Elongation factor Ts from Citrifermentans bemidjiense poses a problem of mixed chemistry: at the site considered here, a binder must cover small aliphatic side chains while accommodating lysines, acidic groups and exposed backbone. The binder is a nanobody (VHH), and each variant is compared with the parent, the best design up to that point. All structures are computational predictions, and all outcomes are calculated from their interfaces rather than measured.

Target sequence: MSITAAQVNELRKATGAGLMDCKKALTETGGDHEKAIDYLRTKGLAAASKKAGRAATEGLVGSYIHAGGKIGVLVEVNCETDFVAKNENFQGFVKDIAMHIAAASPLYVRREEVPAELIEREKAIYREKAKESGKPAAIIEKILDGQINKFFADICLLEQTYVKDPDKTIQTFLNETIASIGENMSIRRFAKFVLGEGLAKKESDFAAEVAAAVGQ

Starting nanobody: EVQLVESGGGLVQPGGSLRLSCAASGRLDDFILVAWYRQAPGKGRELVAGIILDGFLHYADSVKGRFTISRDNAKNTLYLQMNSLRPEDTAVYYCAALDPYRRGPKVGKASSMSYWGQGTLVTVSS

A model of the two together, with the target as the first chain:
């Protein structure tokens, strides 16, 4: 056994995983810290998959208000029991998701919720751009599939890169939390408000603000 | 609608320090992201450091431990303290902000930023 207590503690601090899980991850990866992190992420995905079919009707409506009150988010995250809903790890996850939504502005939770007409509109736009390249139609369709996946990664919460940890998606973060908590969880829905979004700003107010800013 | 004005650039020897300032015409804590970018000759703009929302900090790997971003909300000023400067840090440094009204997913991408300053040149040379 070449795995030291210091290595295990460092991995625990980095990942939040349990002591025995960290020790196993280091053992399976030959003491390599970065590979042990990847091992734990893979195990979290497997554990979450085993729980995915279980009913989750409890949970929390979490919120995040950005300083100044100009951005607000509500998000519903479900779990199986009211006991987990009161758990600090669960509540921390909900807060972290709300904050991510405030920063990353997803439009949908998952790609299955994106309206078909929006997907086809996006495809048509890219198809028109690709015709200018002169590439064969079969090549364009393959490239189009890749662009559609990037579109989903941009607008679907679960497929976005987590703003606090660029090495994982929100789906991975959710899976890790499910594994840690031991109950199925889902992010059901959210709303984001930005003060004044969709309203016209008066041109005279803008001109005055610019003049004041430049000292004129 | 928001103006950003950088200052503090100049010529400095390797190993030296500079502090950049960015004065904003509006409240800095109203933005999703306030950040420093830099552009070396012949290269695109790259993120150097940023403050997301209520103070979540991000640094490029190349500057971690040497650069410190901070914000003074009372003065509406963003700072970049640059220590242990290297010749490869030579660039035009830009202050940028991401508007809360922006719909779009790519926090930290230069193409997503709403407002830019004019830039301040930092030259690190002996």
């Amino acid at each position: 056994m070449s795995i030291t207590a210091a290595q295990v503690n460092e991995l625990r601090k980095a990942t939040g995983a349990g002591l025995m899980d960290c020790k196993k991850a280091l053992t399976e990866t030959g003491g390599d810290h970065e590979k042990a992190i990847d091992y734990l992420r893979t195990k979290g995905l497997a554990a979450a998959s085993k729980k995915a079919g279980r009913a989750a009707t409890e949970g929390l409506v979490g919120s995040y208000i950005h300083a100044g009150g100009k951005i607000g988010v509500l998000v519903e995250v479900n779990c199986e029991t009211d006991f987990v809903a009161k758990n600090e790890n669960f509540q921390g996850f909900v807060k972290d998701i709300a904050m991510h939504i405030a920063a990353a502005s997803p439009l949908y939770v998952r790609r299955e919720e994106v309206p078909a007409e929006l997907i086809e509109r996006e495809k048509a736009i890219y198809r028109e751009k690709a015709k200018e390249s002169g590439k064969p139609a079969a090549i364009i369709e393959k490239i189009l599939d890749g662009q559609i996946n990037k579109f989903f990664a941009d607008i679907c919460l679960l497929e976005q890169t987590y703003v606090k940890d660029p090495d994982k998606t929100i789906q991975t973060f959710l899976n890790e939390t499910i594994a840690s908590i031991g109950e199925n969880m889902s992010i059901r829905r959210f709303a984001k408000f930005v003060l004044g979004e969709g309203l016209a700003k008066k041109e005279s107010d803008f001109a005055a603000e610019v003049a004041a800013a430049v000292g004129q | 609608e928001v103006q950003l004005v950088e200052s503090g650039g100049g010529l400095v020897q390797p190993g030296g320090s500079l502090r950049l300032s960015c004065a904003a015409s509006g409240r800095l804590d109203d933005f999703i992201l306030v950040a420093w970018y830099r552009q070396a000759p012949g290269k695109g703009r790259e993120l150097v450091a940023g403050i997301i929302l209520d103070g979540f900090l991000h640094y490029a790997d190349s500057v971690k431990g040497r650069f410190t971003i901070s914000r003074d909300n009372a003065k509406n000023t963003l700072y970049l303290q640059m220590n242990s400067l290297r010749p490869e840090d030579t660039a035009v440094y830009y202050c940028a902000a991401l508007d809360p009204y922006r719909r779009g997913p790519k926090v930290g991408k230069a193409s997503s930023m709403s407002y830019w300053g004019q830039g301040t040149l930092v030259t690190v040379s002996s």

Numbering runs sequentially along each chain and follows no antibody scheme. All mutations are in the binder.

G108Y places a large aromatic side chain in CDR3, where glycine has no steady contact with the target. The variant is a better predicted binder and becomes the parent. Tyr108 hydrogen-bonds to the backbone of target Val163. Elsewhere, binder His58 meets target Pro166, and binder Pro100 loses its packing against target Val194. The gain may come from the new bond, the added bulk or the loss of a flexible glycine.

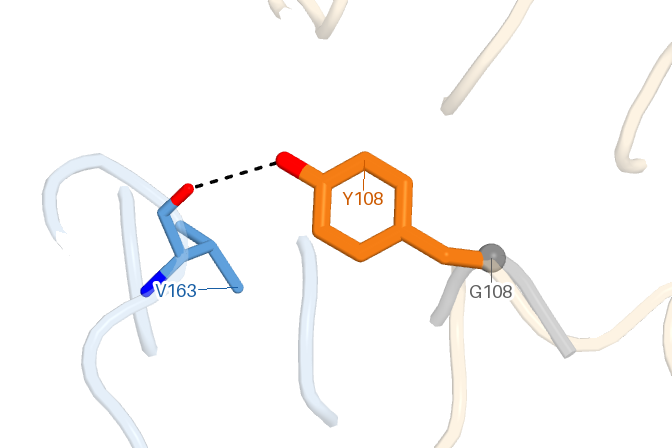
G108Y beside target Val163, with the old side chain in gray, the new one in orange and the target in blue. The close-ups each come from a single predicted structure, whose polar contacts are dashed; the text goes by what most predictions agree on, which may be fewer bonds.

A110P alters a CDR3 alanine that also lacks a steady target partner. Predicted binding is essentially unchanged, and the parent stays. Proline makes no lasting contact either, and any restraint it places on the loop apparently brings little benefit.

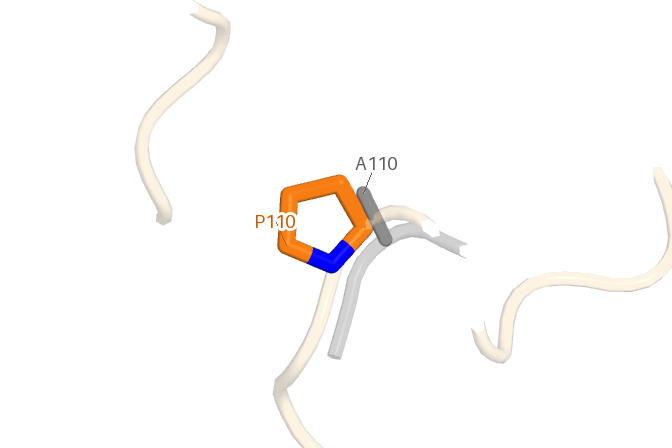
A110P, with no target residue near enough to be drawn.

Y108F removes the hydroxyl from the tyrosine that bonds to the backbone of target Val163. The result is a comparable predicted binder, so Tyr108 is kept. Phenylalanine only grazes Val163, and the salt bridge from binder Lys106 to target Asp154 is lost, while binder Asp54 gains contacts with target Tyr64. The tyrosine's hydrogen bond thus seems dispensable, which points to bulk or reduced flexibility as its advantage over glycine.

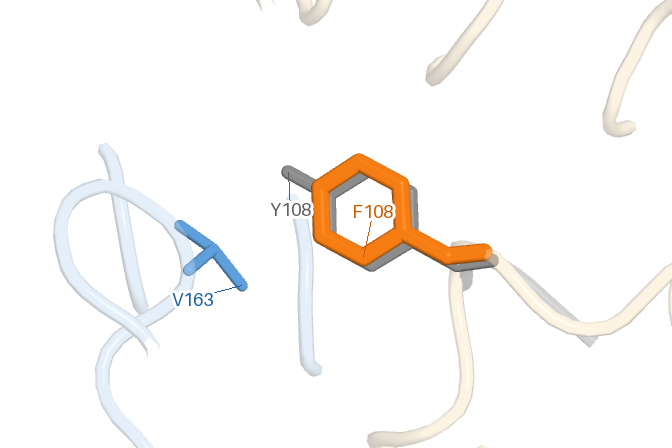
Y108F beside target Val163.

F31Y+I52L changes a CDR1 phenylalanine that brushes target His66 and a CDR2 isoleucine in marginal contact with target Ala103 and Val163. Together the mutations are predicted to stabilize the complex, and both are carried forward. Tyr31 remains peripheral, but Leu52 rests against target Val163 and Lys164. Binder Asp54 also gains a salt bridge to that lysine, and binder Val107 packs against the valine. Leucine branches farther from the backbone than isoleucine and may fit this surface better, although neither mutation is tested alone.

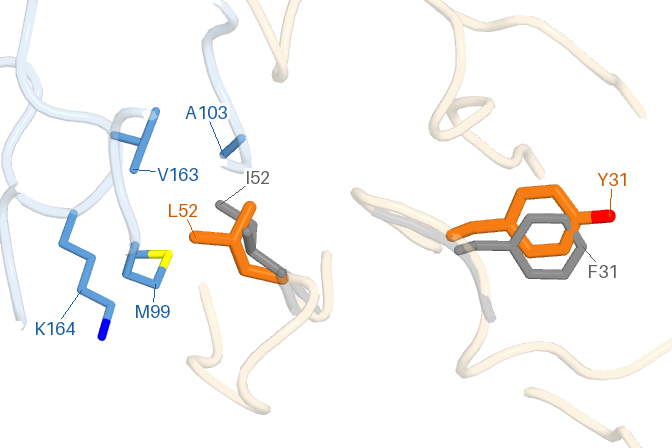
F31Y+I52L with target Met99, Ala103, Val163 and Lys164.

A110P is applied to this new parent, in which Ala110 still has no steady contact. It is predicted neither to stabilize nor to destabilize the complex and is set aside. Pro110 again finds no partner. Binder Gly104 gains a backbone hydrogen bond with target Ala104, while binder Arg103 loses a salt bridge to target Glu197, changes that may offset each other.

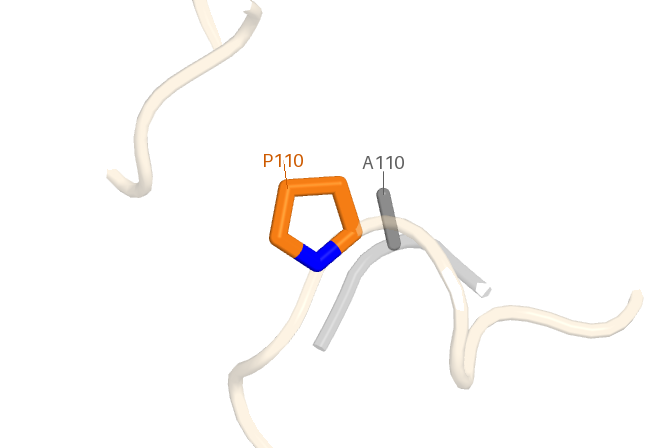
A110P in the parent carrying Tyr31 and Leu52, with no target residue close enough to show.

D54F+V107T replaces the CDR2 aspartate that lies against target Tyr64 and Met99 and pairs with Lys164, along with the CDR3 valine that covers target Ala103 and Val163. This variant is a far poorer predicted binder, and the parent is retained. The nanobody shifts on the target. Phe54 still contacts Tyr64 and Met99 but cannot form the salt bridge, Thr107 only skims target Ala103 and Ala104, and binder Leu53 loses its packing with Tyr64. Both the lost charge pair and a polar hydroxyl at a nonpolar patch are plausible costs, but their shares cannot be separated.

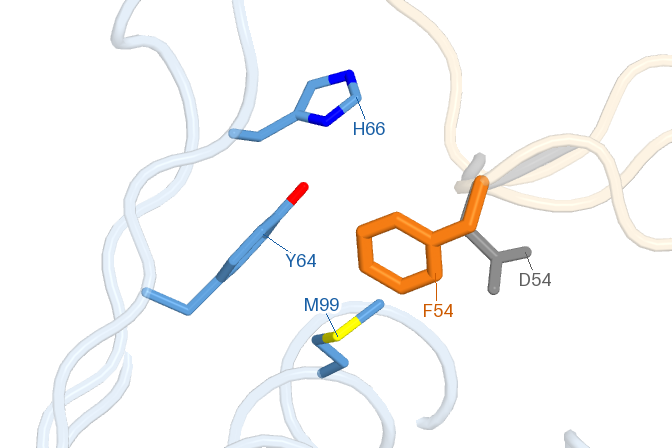
D54F with target Tyr64, His66 and Met99, the old binder superimposed on the new pose.

Y101F acts on a CDR3 tyrosine that lies along target Val194 and Leu195 and hydrogen-bonds to the Leu195 backbone. The predicted stability of the complex holds level, and Tyr101 stays. Phe101 gives up the bond but packs along the target from Val194 to Glu197, and binder Pro100 regains Val194. Broader packing may compensate, or the bond may contribute little.

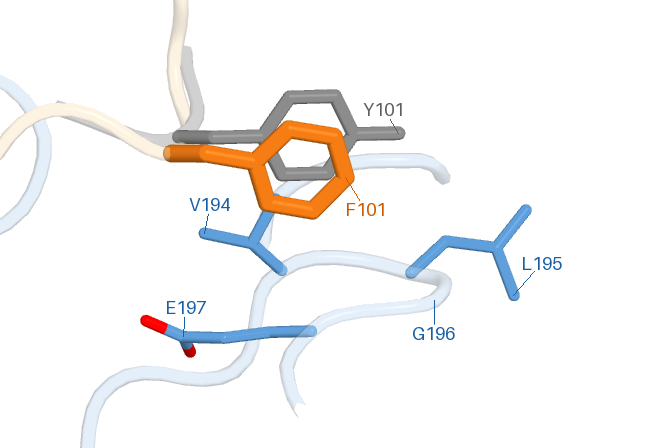
Y101F with target Val194, Leu195, Gly196 and Glu197.

F56M substitutes a flexible thioether for the CDR2 ring that leans on target Lys164. Variant and parent are similar predicted binders, so the mutation is not kept. Met56 leans on the same lysine, amid small contact changes elsewhere. The hydrocarbon stem of a lysine can pack against either side chain, which suggests that aromaticity is unnecessary here.

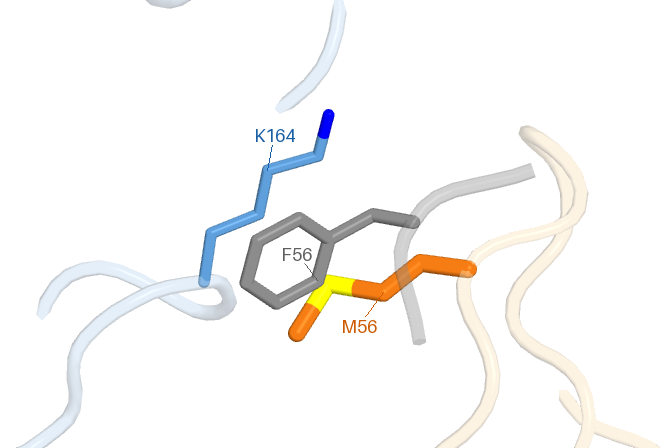
F56M beside target Lys164.

D30Q neutralizes a CDR1 aspartate that packs against target Lys70 and forms a salt bridge with it. Little changes in predicted binding, and Asp30 remains. Gln30 makes only glancing contact with target His66, Ala67 and Lys70. This charge pair appears to be worth little, perhaps because water competes well for both partners.

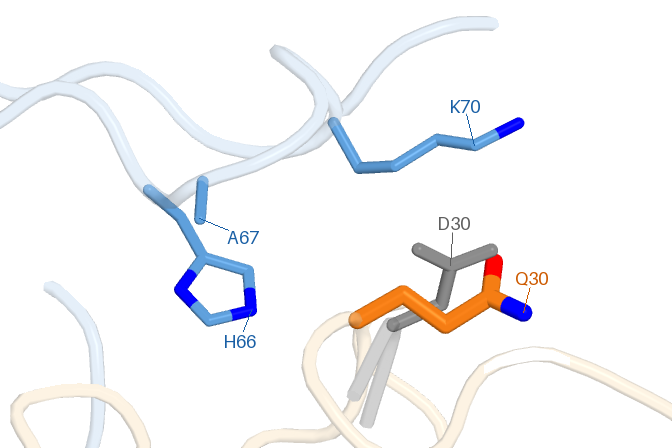
D30Q with target His66, Ala67 and Lys70.

Y101N removes the whole ring that contacts target Val194 and Leu195, leaving a short amide. The complex is predicted to be about as stable as before, and the parent is unchanged. Asn101 scarcely reaches target Val194 and Glu197. However, binder Pro100 packs against Val194, and binder Arg102 and Gly104 gain backbone hydrogen bonds with target Ser105 and Ala104, respectively. Together with Y101F, this suggests a tolerant position whose contacts the rest of CDR3 can replace.

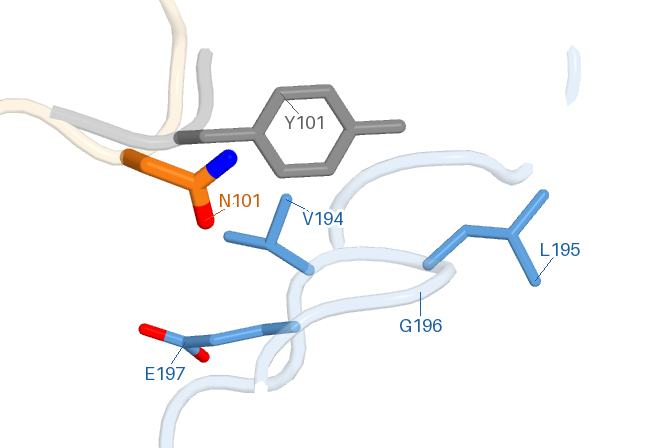
Y101N with target Val194, Leu195, Gly196 and Glu197.

G104A adds a methyl group to a CDR3 glycine in light contact with target Ala103, Ala104 and Ser105. The mutation is predicted to stabilize the complex and joins the parent. The new alanine only brushes target Ala103 and Ala104, and binder Arg103 loses its salt bridge to target Glu197, so the contacts do not explain the gain. One possibility is that alanine, with fewer backbone conformations available, favors the bound shape of the loop.

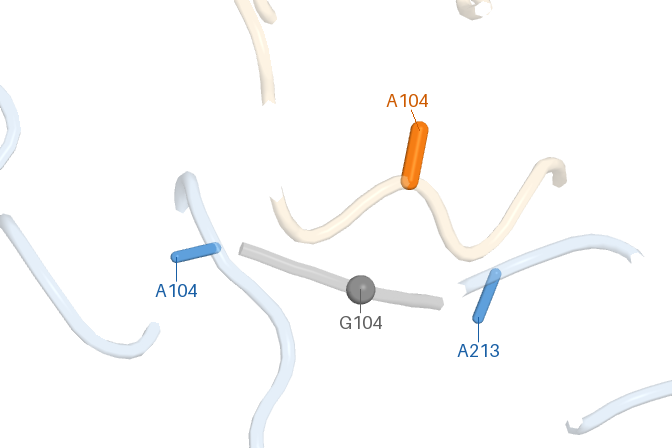
Binder mutation G104A with target Ala104 and Ala213.

L53I+Y108L alters the CDR2 leucine seated against target Tyr64, His66 and Ala103, and the CDR3 tyrosine that packs against and bonds to target Val163. The pair gives an equivalent predicted binder and is not adopted. Ile53 keeps Tyr64 and His66 but loses Ala103, while Leu108 lightly touches target Val163 and Pro166. Binder His58 now bonds to the Val163 backbone and contacts target Lys164, which may make up the difference. As with Y108F, position 108 does not seem to require tyrosine specifically.

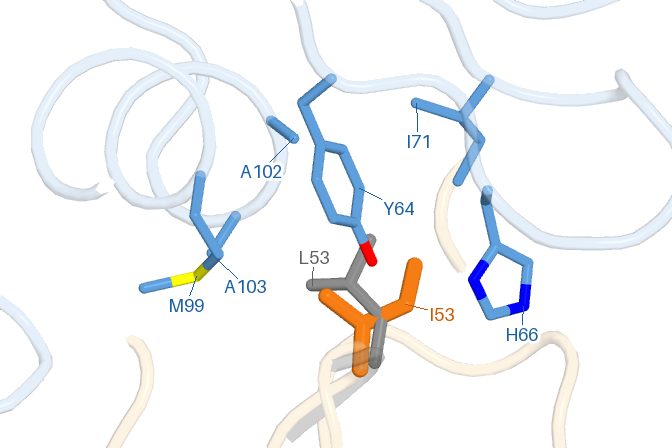
L53I with target Tyr64, His66, Ile71, Met99, Ala102 and Ala103.

L53T+F56R makes two CDR2 residues polar: the leucine that contacts target Tyr64, His66 and Ala103, and the phenylalanine on target Lys164. The combination is predicted to destabilize the complex greatly, and the parent stands. Thr53 retains only Tyr64, with which it also forms a backbone hydrogen bond. Arg56 gains a salt bridge to target Asp96 but brings its positive charge close to Lys164, and binder Leu52 loses target Val163. Reduced nonpolar packing and charge repulsion probably outweigh the new polar contacts, though neither mutation can be blamed individually.

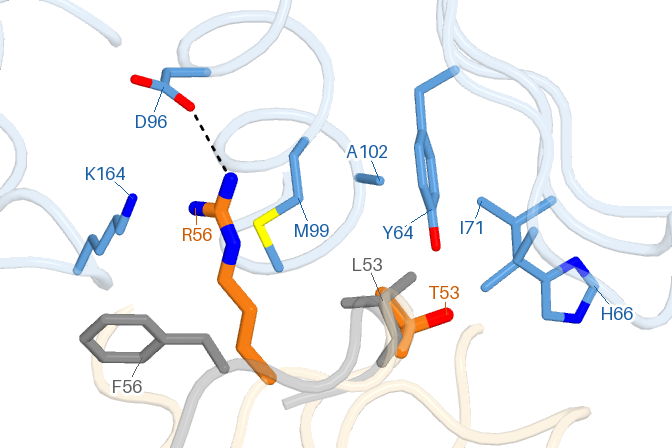
L53T+F56R with target residues including Tyr64, His66, Asp96 and Lys164.

L52F enlarges the CDR2 leucine that rests on target Val163. The variant is a poorer predicted binder, and Leu52 is kept. Phe52 contacts both target Ala103 and Val163, so a loss of contacts is not the evident cause. The rigid ring may simply fit this space less comfortably than leucine.

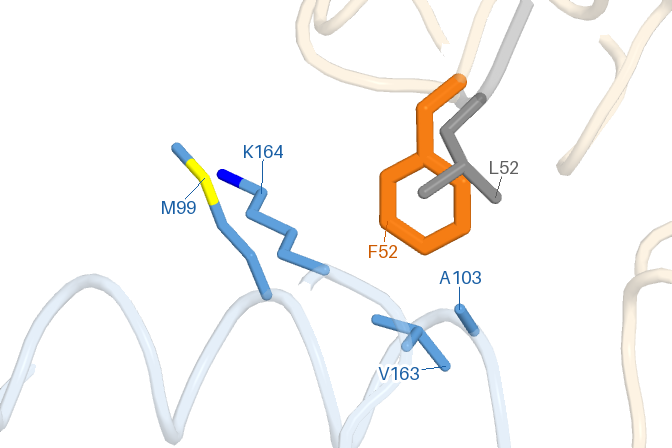
L52F with target Met99, Ala103, Val163 and Lys164.

The best design of the series carries F31Y+I52L+G104A+G108Y. It is a far better predicted binder than the starting nanobody, and its interface is modelled with confidence.

Final nanobody: EVQLVESGGGLVQPGGSLRLSCAASGRLDDYILVAWYRQAPGKGRELVAGILLDGFLHYADSVKGRFTISRDNAKNTLYLQMNSLRPEDTAVYYCAALDPYRRAPKVYKASSMSYWGQGTLVTVSS

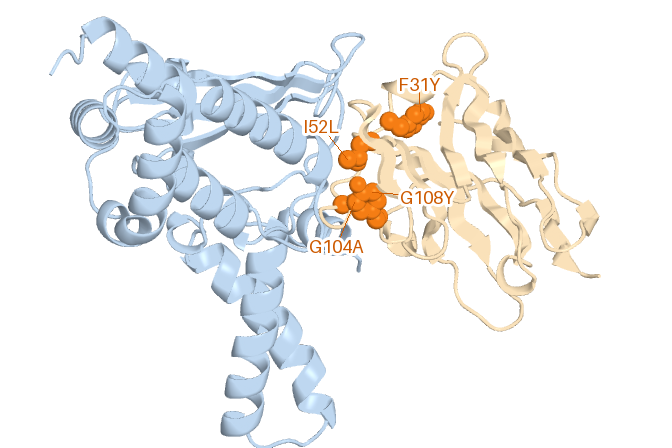
The whole final complex, with the target in pale blue, the binder in pale orange and the side chains that differ from the start as orange spheres.

Against this target, the predictions favor a largely nonpolar CDR2 with one well-placed acid. Binder Leu52 covers target Val163, leucine or isoleucine at 53 meets target Tyr64 and His66, and phenylalanine or methionine at 56 lies along target Lys164, whose charge is matched by binder Asp54. In CDR3, they favor alanine over glycine at 104 and a sizeable side chain at 108, with binder Val107 retained against target Ala103 and Val163. The evidence for positions 53, 54 and 107, as for Tyr31, comes only from paired mutations. Binder positions 30, 101 and 110 tolerate the substitutions tried, even where a salt bridge or hydrogen bond disappears. The predictions disfavor phenylalanine at 52, loss of the acid at 54 combined with a polar residue at 107, and a small polar residue at 53 combined with a positive charge at 56.